The target was a chemotaxis protein from Bradyrhizobium, possibly just one domain of it: MKASAPRFALAAMSLIAGIGPGIAAEPLEARDMLELAVLALKGDEATALEMFNRGHPAFRRGDLYVYCADANGKILAHGLPDLIGRDLAALKDKTGKEFGLQLLNEARWERIKVIGYYLPKPNASKEVYKEDYFTKVGKLTCGVGYYSTKDE

The starting design was a 76-residue minibinder: MSISAKKGKKYIKVEVETEDGRIYVKIYKGPKPTLSAADLSEIVLVVPPDDESVSEEFERQFRLAGELIAIMLAEA

Here is the predicted structure of the unmutated complex.
Amino acid sequence: MKASAPRFALAAMSLIAGIGPGIAAEPLEARDMLELAVLALKGDEATALEMFNRGHPAFRRGDLYVYCADANGKILAHGLPDLIGRDLAALKDKTGKEFGLQLLNEARWERIKVIGYYLPKPNASKEVYKEDYFTKVGKLTCGVGYYSTKDE
Amino acid sequence: MSISAKKGKKYIKVEVETEDGRIYVKIYKGPKPTLSAADLSEIVLVVPPDDESVSEEFERQFRLAGELIAIMLAEA
């Protein structure tokens, strides 16, 4: 295998492959984004968190975004800006599910788990069902979810 | 297999290896362009999903490693 063709393939061409506005993302894309976020956090945690919040295209695409909370539950990065700084453990969805506490309690190193709960899409107010892939990275709990529009 | 990049005055190398049906993504960080075993910073163990072969997951992990390196270069 050769790693000698970076010029074309540089994410620029991937950028051209084109993010459609408002497209709900596939589960595989959400998992890939989380795994890339894990690598980025392990490479340079501060830079990664900055990229997540700045909306770098690798970590925010349509309704996909990376979120992270520290060991105390403080949200450090999120696609919904109003949640940044809040206590993840205190968050409940419209059904009363304590999904934030579940995330903090169940995240594990070297394991990606799945959780479902209701949350608004970015720039919206109606809570919509989403499924997150989530894991623990260092002392952070991080996840990426995709919003289900038609699934049971 | 490995991919390397420089960001500022730091060098990062990502190796993707397979052994016994498992995939290891190793991240090295250090101040010199030649990174040794002592510069190993992180190991990520990946087990392929039940519906994927080791070679398919290796290719996916290698692609993700390349994306990380490209991102780090652009952010420098």

The site was a mostly helical face of the target, with charged Arg31, Asp32 and Glu35 at one end, nonpolar Leu36, Leu39 and Ala40 in the middle, and Lys42 and Gly43 beyond them. Target Met51, Arg54, His56, Ala58 and Phe59 formed an adjoining patch, and Glu110 lay in a flanking loop. The binder faced the site with its helix and its third and fourth strands. Every statement about binding here came from computed structures, with nothing measured. Each candidate was compared with the reference, the best design up to that point, and residues belong to the binder unless marked as the target's.

The first candidate was Glu42Asp, on the fourth strand, where the glutamate lay against target Lys42 and formed a salt bridge with it. Predicted binding was improved, and this became the reference. Aspartate kept both interactions, so the contacts did not explain the gain, although a shorter side chain may hold the same charge pair with less flexibility to lose.

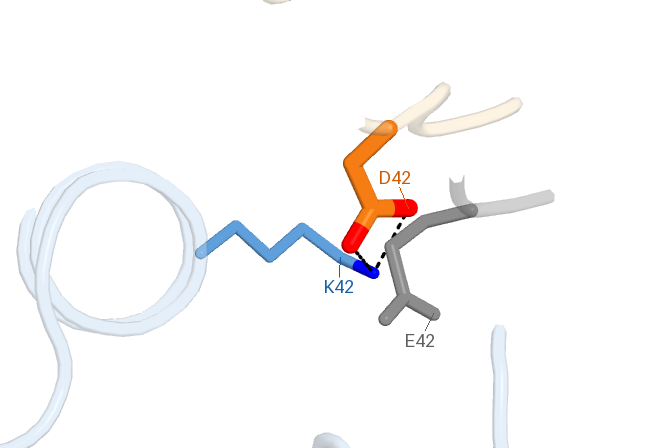
Glu42Asp beside target Lys42, with the old side chain gray, the new one orange and target residues blue. Dashes in these pictures mark polar contacts in a single prediction; the discussion ignores those that don't recur across predictions.

Next came Val44Leu/Arg60Phe/Glu67Arg. Val44 had rested against target Lys42, while on the helix Arg60 bridged to target Asp32 and Glu35 and Glu67 touched target Leu36. Computed binding went down sharply, and the binder could no longer be placed reliably. Trading two salt bridges for an aromatic ring beside acidic residues was a plausible cause, but the other substitutions could have contributed.

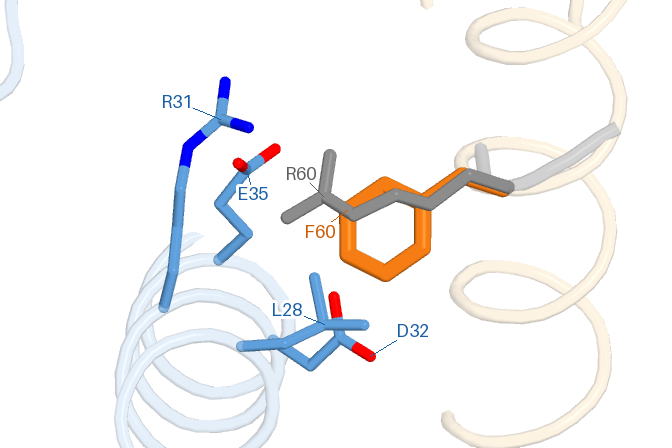
Arg60Phe laid onto the earlier pose, with target Leu28, Arg31, Asp32 and Glu35.

Arg22Lys changed a third-strand residue that had no lasting contact with the target. Predicted binding was essentially unchanged, and the reference stayed. The lysine made no steady contact either, as might be expected from swapping one positive side chain for another outside the interface.

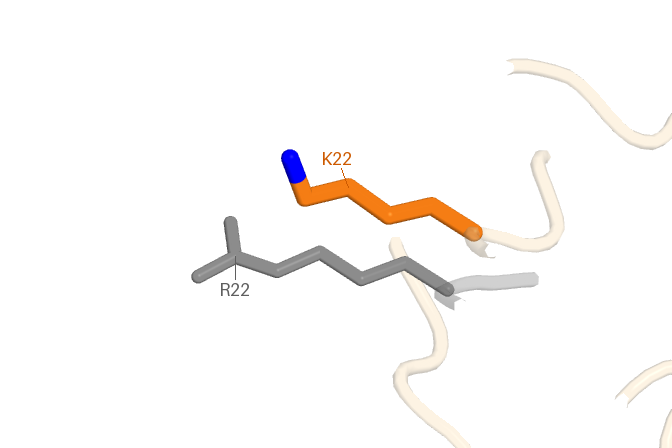
Arg22Lys, with no target residue near enough to be drawn.

Leu64Tyr altered a helix residue that lightly brushed target Asp32, Glu35, Leu36 and Leu39. This was a much poorer predicted binder, with no dependable docking arrangement. Those light contacts probably understated how enclosed the position was, and a tyrosine ring may not have fitted between the two helices.

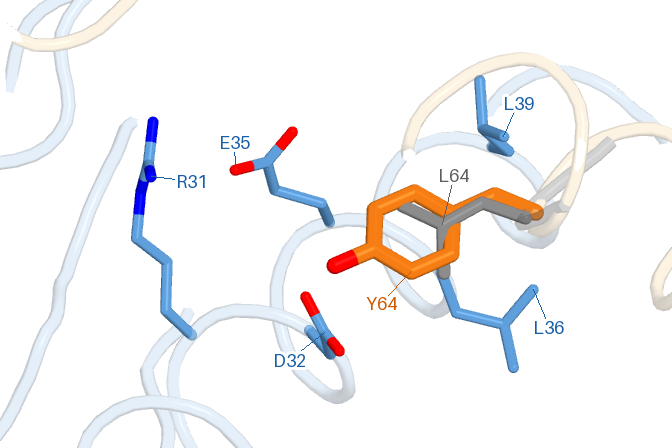
Leu64Tyr superposed on the earlier pose, among target Arg31, Asp32, Glu35, Leu36 and Leu39.

Lys29Ile/Leu45Tyr/Ile71Asp touched three parts of the interface. Lys29 had hydrogen-bonded to the backbone of target Gly43, Leu45 had grazed target Glu110, and Ile71 had nestled against target Met51, His56, Ala58 and Phe59. Predicted binding was far weaker, and the complex became uncertain. Putting a carboxylate into a largely nonpolar patch looked costly, though isoleucine at 29 also gave up a side-chain hydrogen bond donor, and neither effect was isolated.

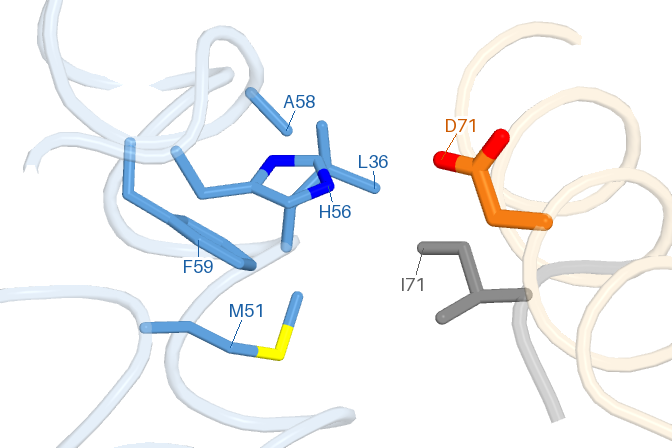
Ile71Asp with target Leu36, Met51, His56, Ala58 and Phe59.

Ser41Val replaced a fourth-strand serine that made no consistent target contact. Predicted binding was reduced, and the model did not settle on a trustworthy placement. With no contact to lose, the interface offered no clear explanation.

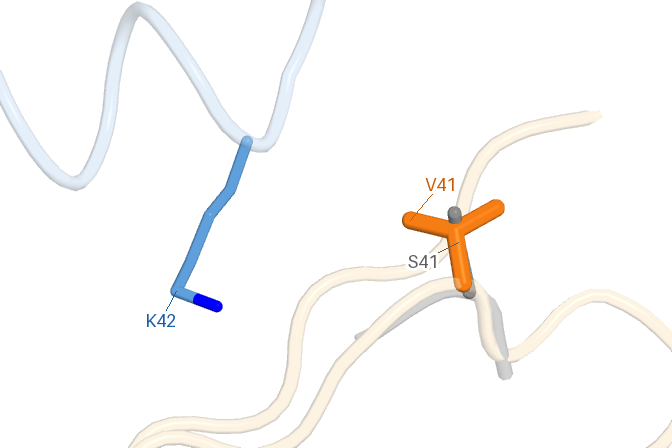
Ser41Val overlaid on the earlier pose, near target Lys42.

Leu64Asn returned to the leucine that skimmed target Asp32, Glu35, Leu36 and Leu39. The substitution was predicted to be very harmful, again leaving the binding mode unresolved. Since both a large aromatic and a small polar residue had fared badly here, the position seemed to need a medium-sized nonpolar side chain, for the interface or for the binder's own fold.

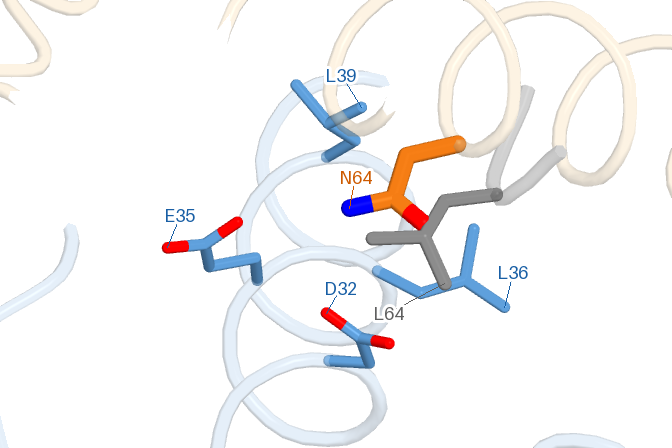
Leu64Asn with target Asp32, Glu35, Leu36 and Leu39.

Gln61Met changed a helix glutamine that hydrogen-bonded to target Glu35. Computed binding went down. Methionine lay against that same glutamate, and contacts appeared between Leu45 and target Glu110 and between Arg60 and target Arg31. In this setting, the added packing apparently did not repay the lost hydrogen bond.

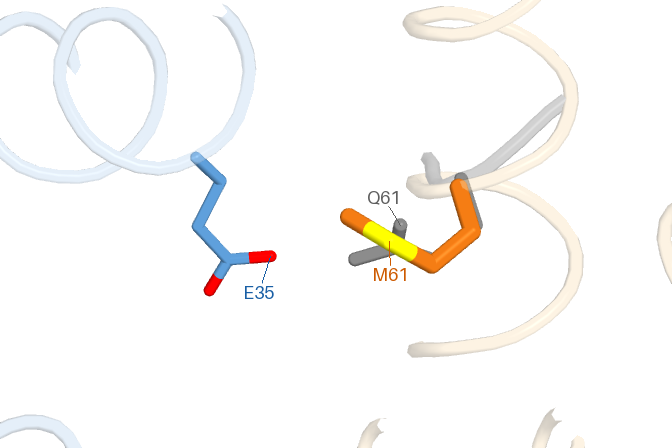
Gln61Met next to target Glu35.

In Val44Gln/Glu59Trp/Glu67Leu, the valine had touched target Lys42, Glu67 had touched target Leu36, and Glu59 had no stable partner on the target. Predicted binding was greatly reduced, with no credible complex. Leucine might seem a natural neighbor for target Leu36, but its effect could not be separated from a longer residue at 44 or a bulky tryptophan on the helix.

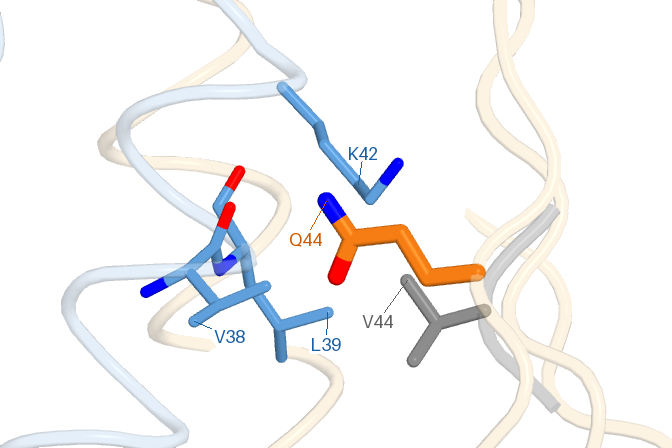
Val44Gln laid onto the earlier pose, with target Val38, Leu39 and Lys42.

Arg22Lys/Val44Ala/Leu45Arg/Glu67Gln combined four substitutions. Arg22 had been out of contact, Val44 had met target Lys42, Leu45 had just reached target Glu110, and Glu67 had met target Leu36. Predicted binding was stronger, making this the new reference.

The binder shifted, with Lys22 now forming a salt bridge to target Glu110 and Arg45 lying against the same residue. Ala44 and Gln67 kept their predecessors' partners, the Ile43 backbone gained a hydrogen bond to target Lys42, and Met1 reached target Phe8. Two positive side chains beside an acidic loop residue made chemical sense. Still, Arg22Lys alone had changed little, so any benefit from it probably depended on its companions.

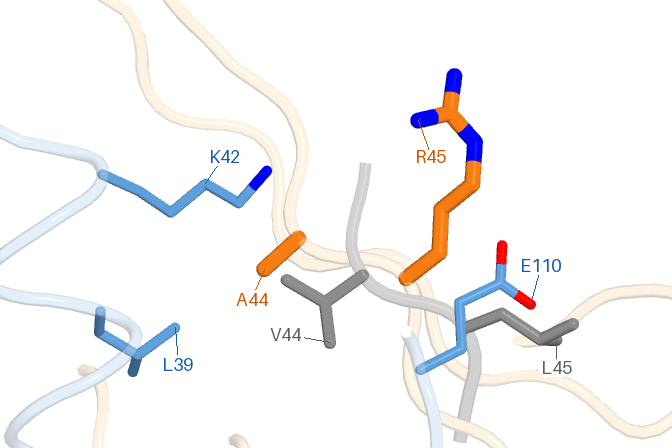
Val44Ala and Leu45Arg with target Leu39, Lys42 and Glu110.

Lys6Ser/Lys22Arg/Arg45Lys/Glu57Ala followed. Lys6 had no regular target contact, Lys22 and Arg45 both engaged target Glu110, and Glu57 formed a salt bridge with target Arg31 while sitting near the like-charged target Glu35. Computed binding fell steeply, and the binder's position became unreliable. The swaps at 22 and 45 preserved charge but altered reach and shape, while alanine at 57 removed a charge pair, so either region could have been responsible.

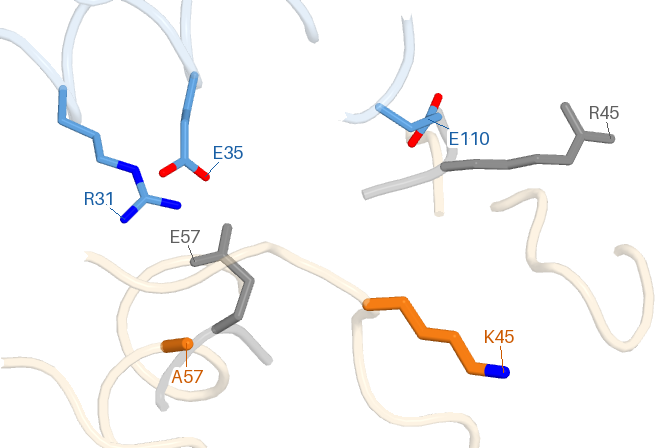
Glu57Ala and Arg45Lys with target Arg31, Glu35 and Glu110.

The next candidate was Ile43Glu/Glu57His/Arg63Tyr/Gln67Leu. Ile43 had bonded through its backbone to target Lys42, Glu57 and Arg63 had paired with target Arg31 and Asp32 respectively, and Gln67 had leaned on target Leu36. The set was predicted to be strongly harmful and gave no convincing bound arrangement. Removing two salt bridges from the charged end of the site was a likely contributor, and glutamate at 43 may also have unsettled the strand.

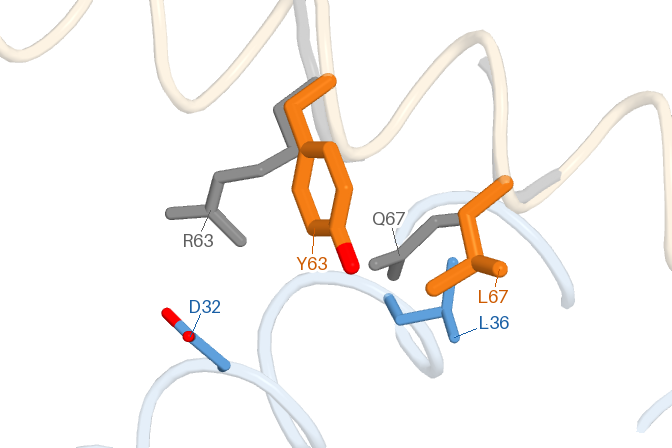
Gln67Leu and Arg63Tyr with target Asp32 and Leu36.

Lys22Glu/Asp50Glu/Glu52Ala/Arg60Glu changed three residues involved in salt bridges: Lys22 with target Glu110, loop residue Glu52 with target Arg31, and Arg60 with target Asp32 and Glu35. Asp50 had no steady partner. Predicted binding was much weaker, and no placement could be trusted. The two charge reversals would have set acids against acids, so repulsion was the simplest inference.

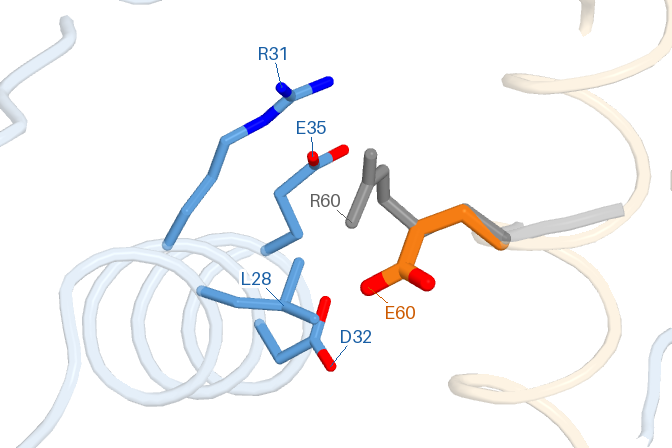
Arg60Glu superposed on the earlier pose, with target Leu28, Arg31, Asp32 and Glu35.

In Ala5Gly/Ile23Val/Val46Thr/Gln61Met, the first two positions had no lasting target contact, Val46 brushed target Glu35 and Glu110, and Gln61 hydrogen-bonded to target Glu35. This was a far better predicted binder and took over as the reference.

The binder moved again, and Met61 reached target Leu39 as well as Glu35. Gly5 and Val23 stayed out of contact, while Thr46 only grazed target Glu110. Lys22 settled against target Glu110, Ile27 against target Gly43, and Glu75 against target Thr47, although the contacts of Met1, Ile43 and Ala44 were lost. Gln61Met alone had lowered predicted binding in an earlier reference, where it did not reach target Leu39. The new orientation may have given it a suitable nonpolar partner, but the gain belonged to the combination.

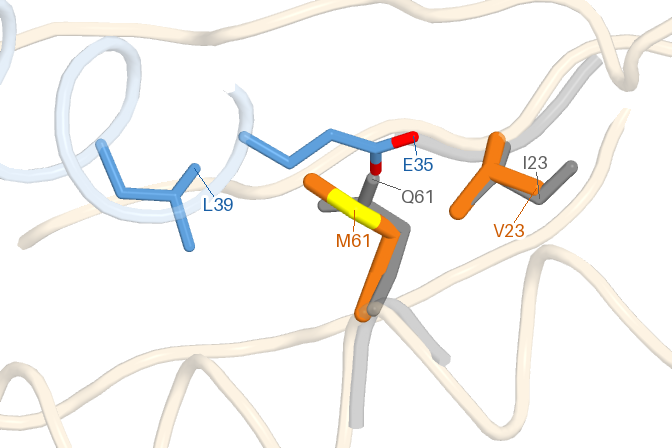
Gln61Met and Ile23Val with target Glu35 and Leu39.

Met61Phe then replaced the methionine lying across target Glu35 and Leu39. Predicted binding was sharply reduced. Phenylalanine touched both residues, but close packing was lost between Lys22 and target Glu110, Ile27 and target Gly43, and Pro49 and target Arg31. Glu75 also came near the like-charged target Glu50. The rigid ring probably nudged the binder out of position where flexible methionine could adapt.

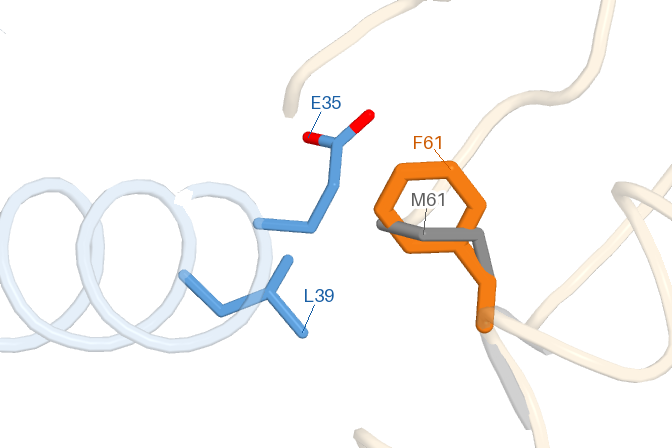
Met61Phe against target Glu35 and Leu39.

Tyr24Val/Thr34Asp/Ser41Val changed two residues with no steady target contact, plus the serine, which by now lightly touched target Lys42 and Gly43. Computed binding went up, and the candidate became the reference. Val24 and Asp34 remained off the interface, Val41 rested on target Gly43, and Ile43 and Ala44 regained their contacts with target Lys42. Valine suits a strand and can cover the surface a glycine leaves open. Its earlier poor showing suggested that any benefit relied on the shifted binder or the accompanying substitutions.

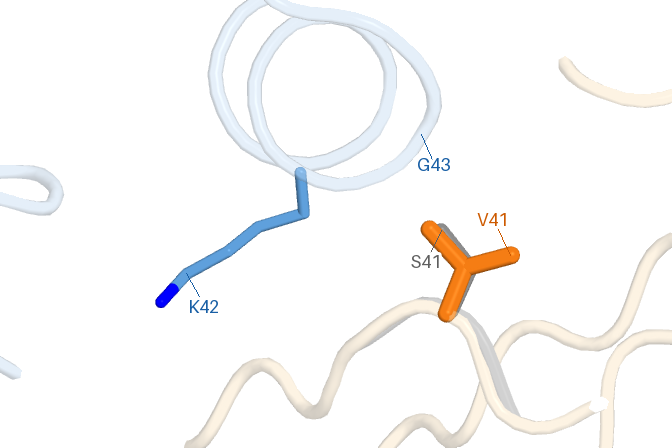
Ser41Val with target Lys42 and Gly43, the old binder laid onto the new pose.

In Gly21Asn/Asp42Glu/Thr46Val/Ile69Ala, Gly21 and Ile69 had been out of contact, Asp42 had paired with target Lys42, and Thr46 had skimmed target Glu35 and Glu110. Predicted binding was far weaker. Glu42 kept the salt bridge, Val46 additionally brushed target Ile112, and Arg60 met target Arg31. However, Ile27 lost its hold on target Lys42 and Gly43, and Val41 left target Gly43. The result agreed with the earlier preference for aspartate at 42, though replacing a loop glycine or shrinking Ile69 could also have disturbed the fold.

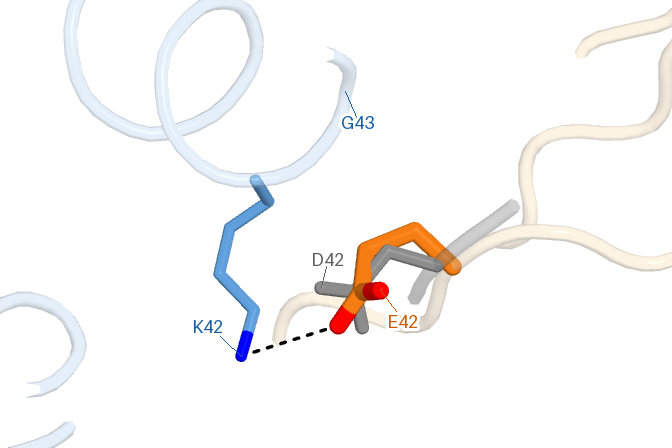
Asp42Glu with target Lys42 and Gly43.

The best design overall was therefore the Tyr24Val/Thr34Asp/Ser41Val candidate, which also carried Glu42Asp, Arg22Lys/Val44Ala/Leu45Arg/Glu67Gln and Ala5Gly/Ile23Val/Val46Thr/Gln61Met. Its interface was confidently modelled, and its predicted binding was far stronger than at the start: MSISGKKGKKYIKVEVETEDGKVVVKIYKGPKPDLSAADLVDIARTVPPDDESVSEEFERMFRLAGQLIAIMLAEA

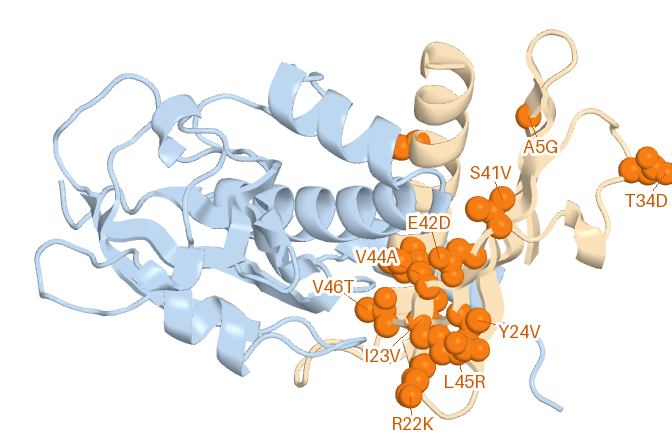
The final complex, with the target pale blue, the binder pale orange and side chains that differ from the start as orange spheres.

For this target, the predictions favored a nonpolar center on the binder's helix: flexible Met61 over target Glu35 and Leu39, Leu64 beside target Leu36, Leu68 on target Leu39 and Ala40, and Ile71 in the patch around target Met51 and Phe59. Complementary charges surrounded it, with Glu57 facing target Arg31, Arg60 and Arg63 facing target Asp32, Arg60 also reaching target Glu35, and Glu75 facing target Arg54. On the strands, they favored a short acid at 42 for target Lys42, compact Val41 and Ala44 alongside it, Lys29 bonding to the target Gly43 backbone, and positive Lys22 and Arg45 toward target Glu110.

The clearest things to avoid were phenylalanine at 61 and tyrosine or asparagine at 64. Candidates that removed helix salt bridges, reversed their charges or put an acid at 71 also had much weaker predicted binding, though always with other substitutions present. Met61 and Val41 were favored only in combination, so their value probably depended on how the rest of the binder sat.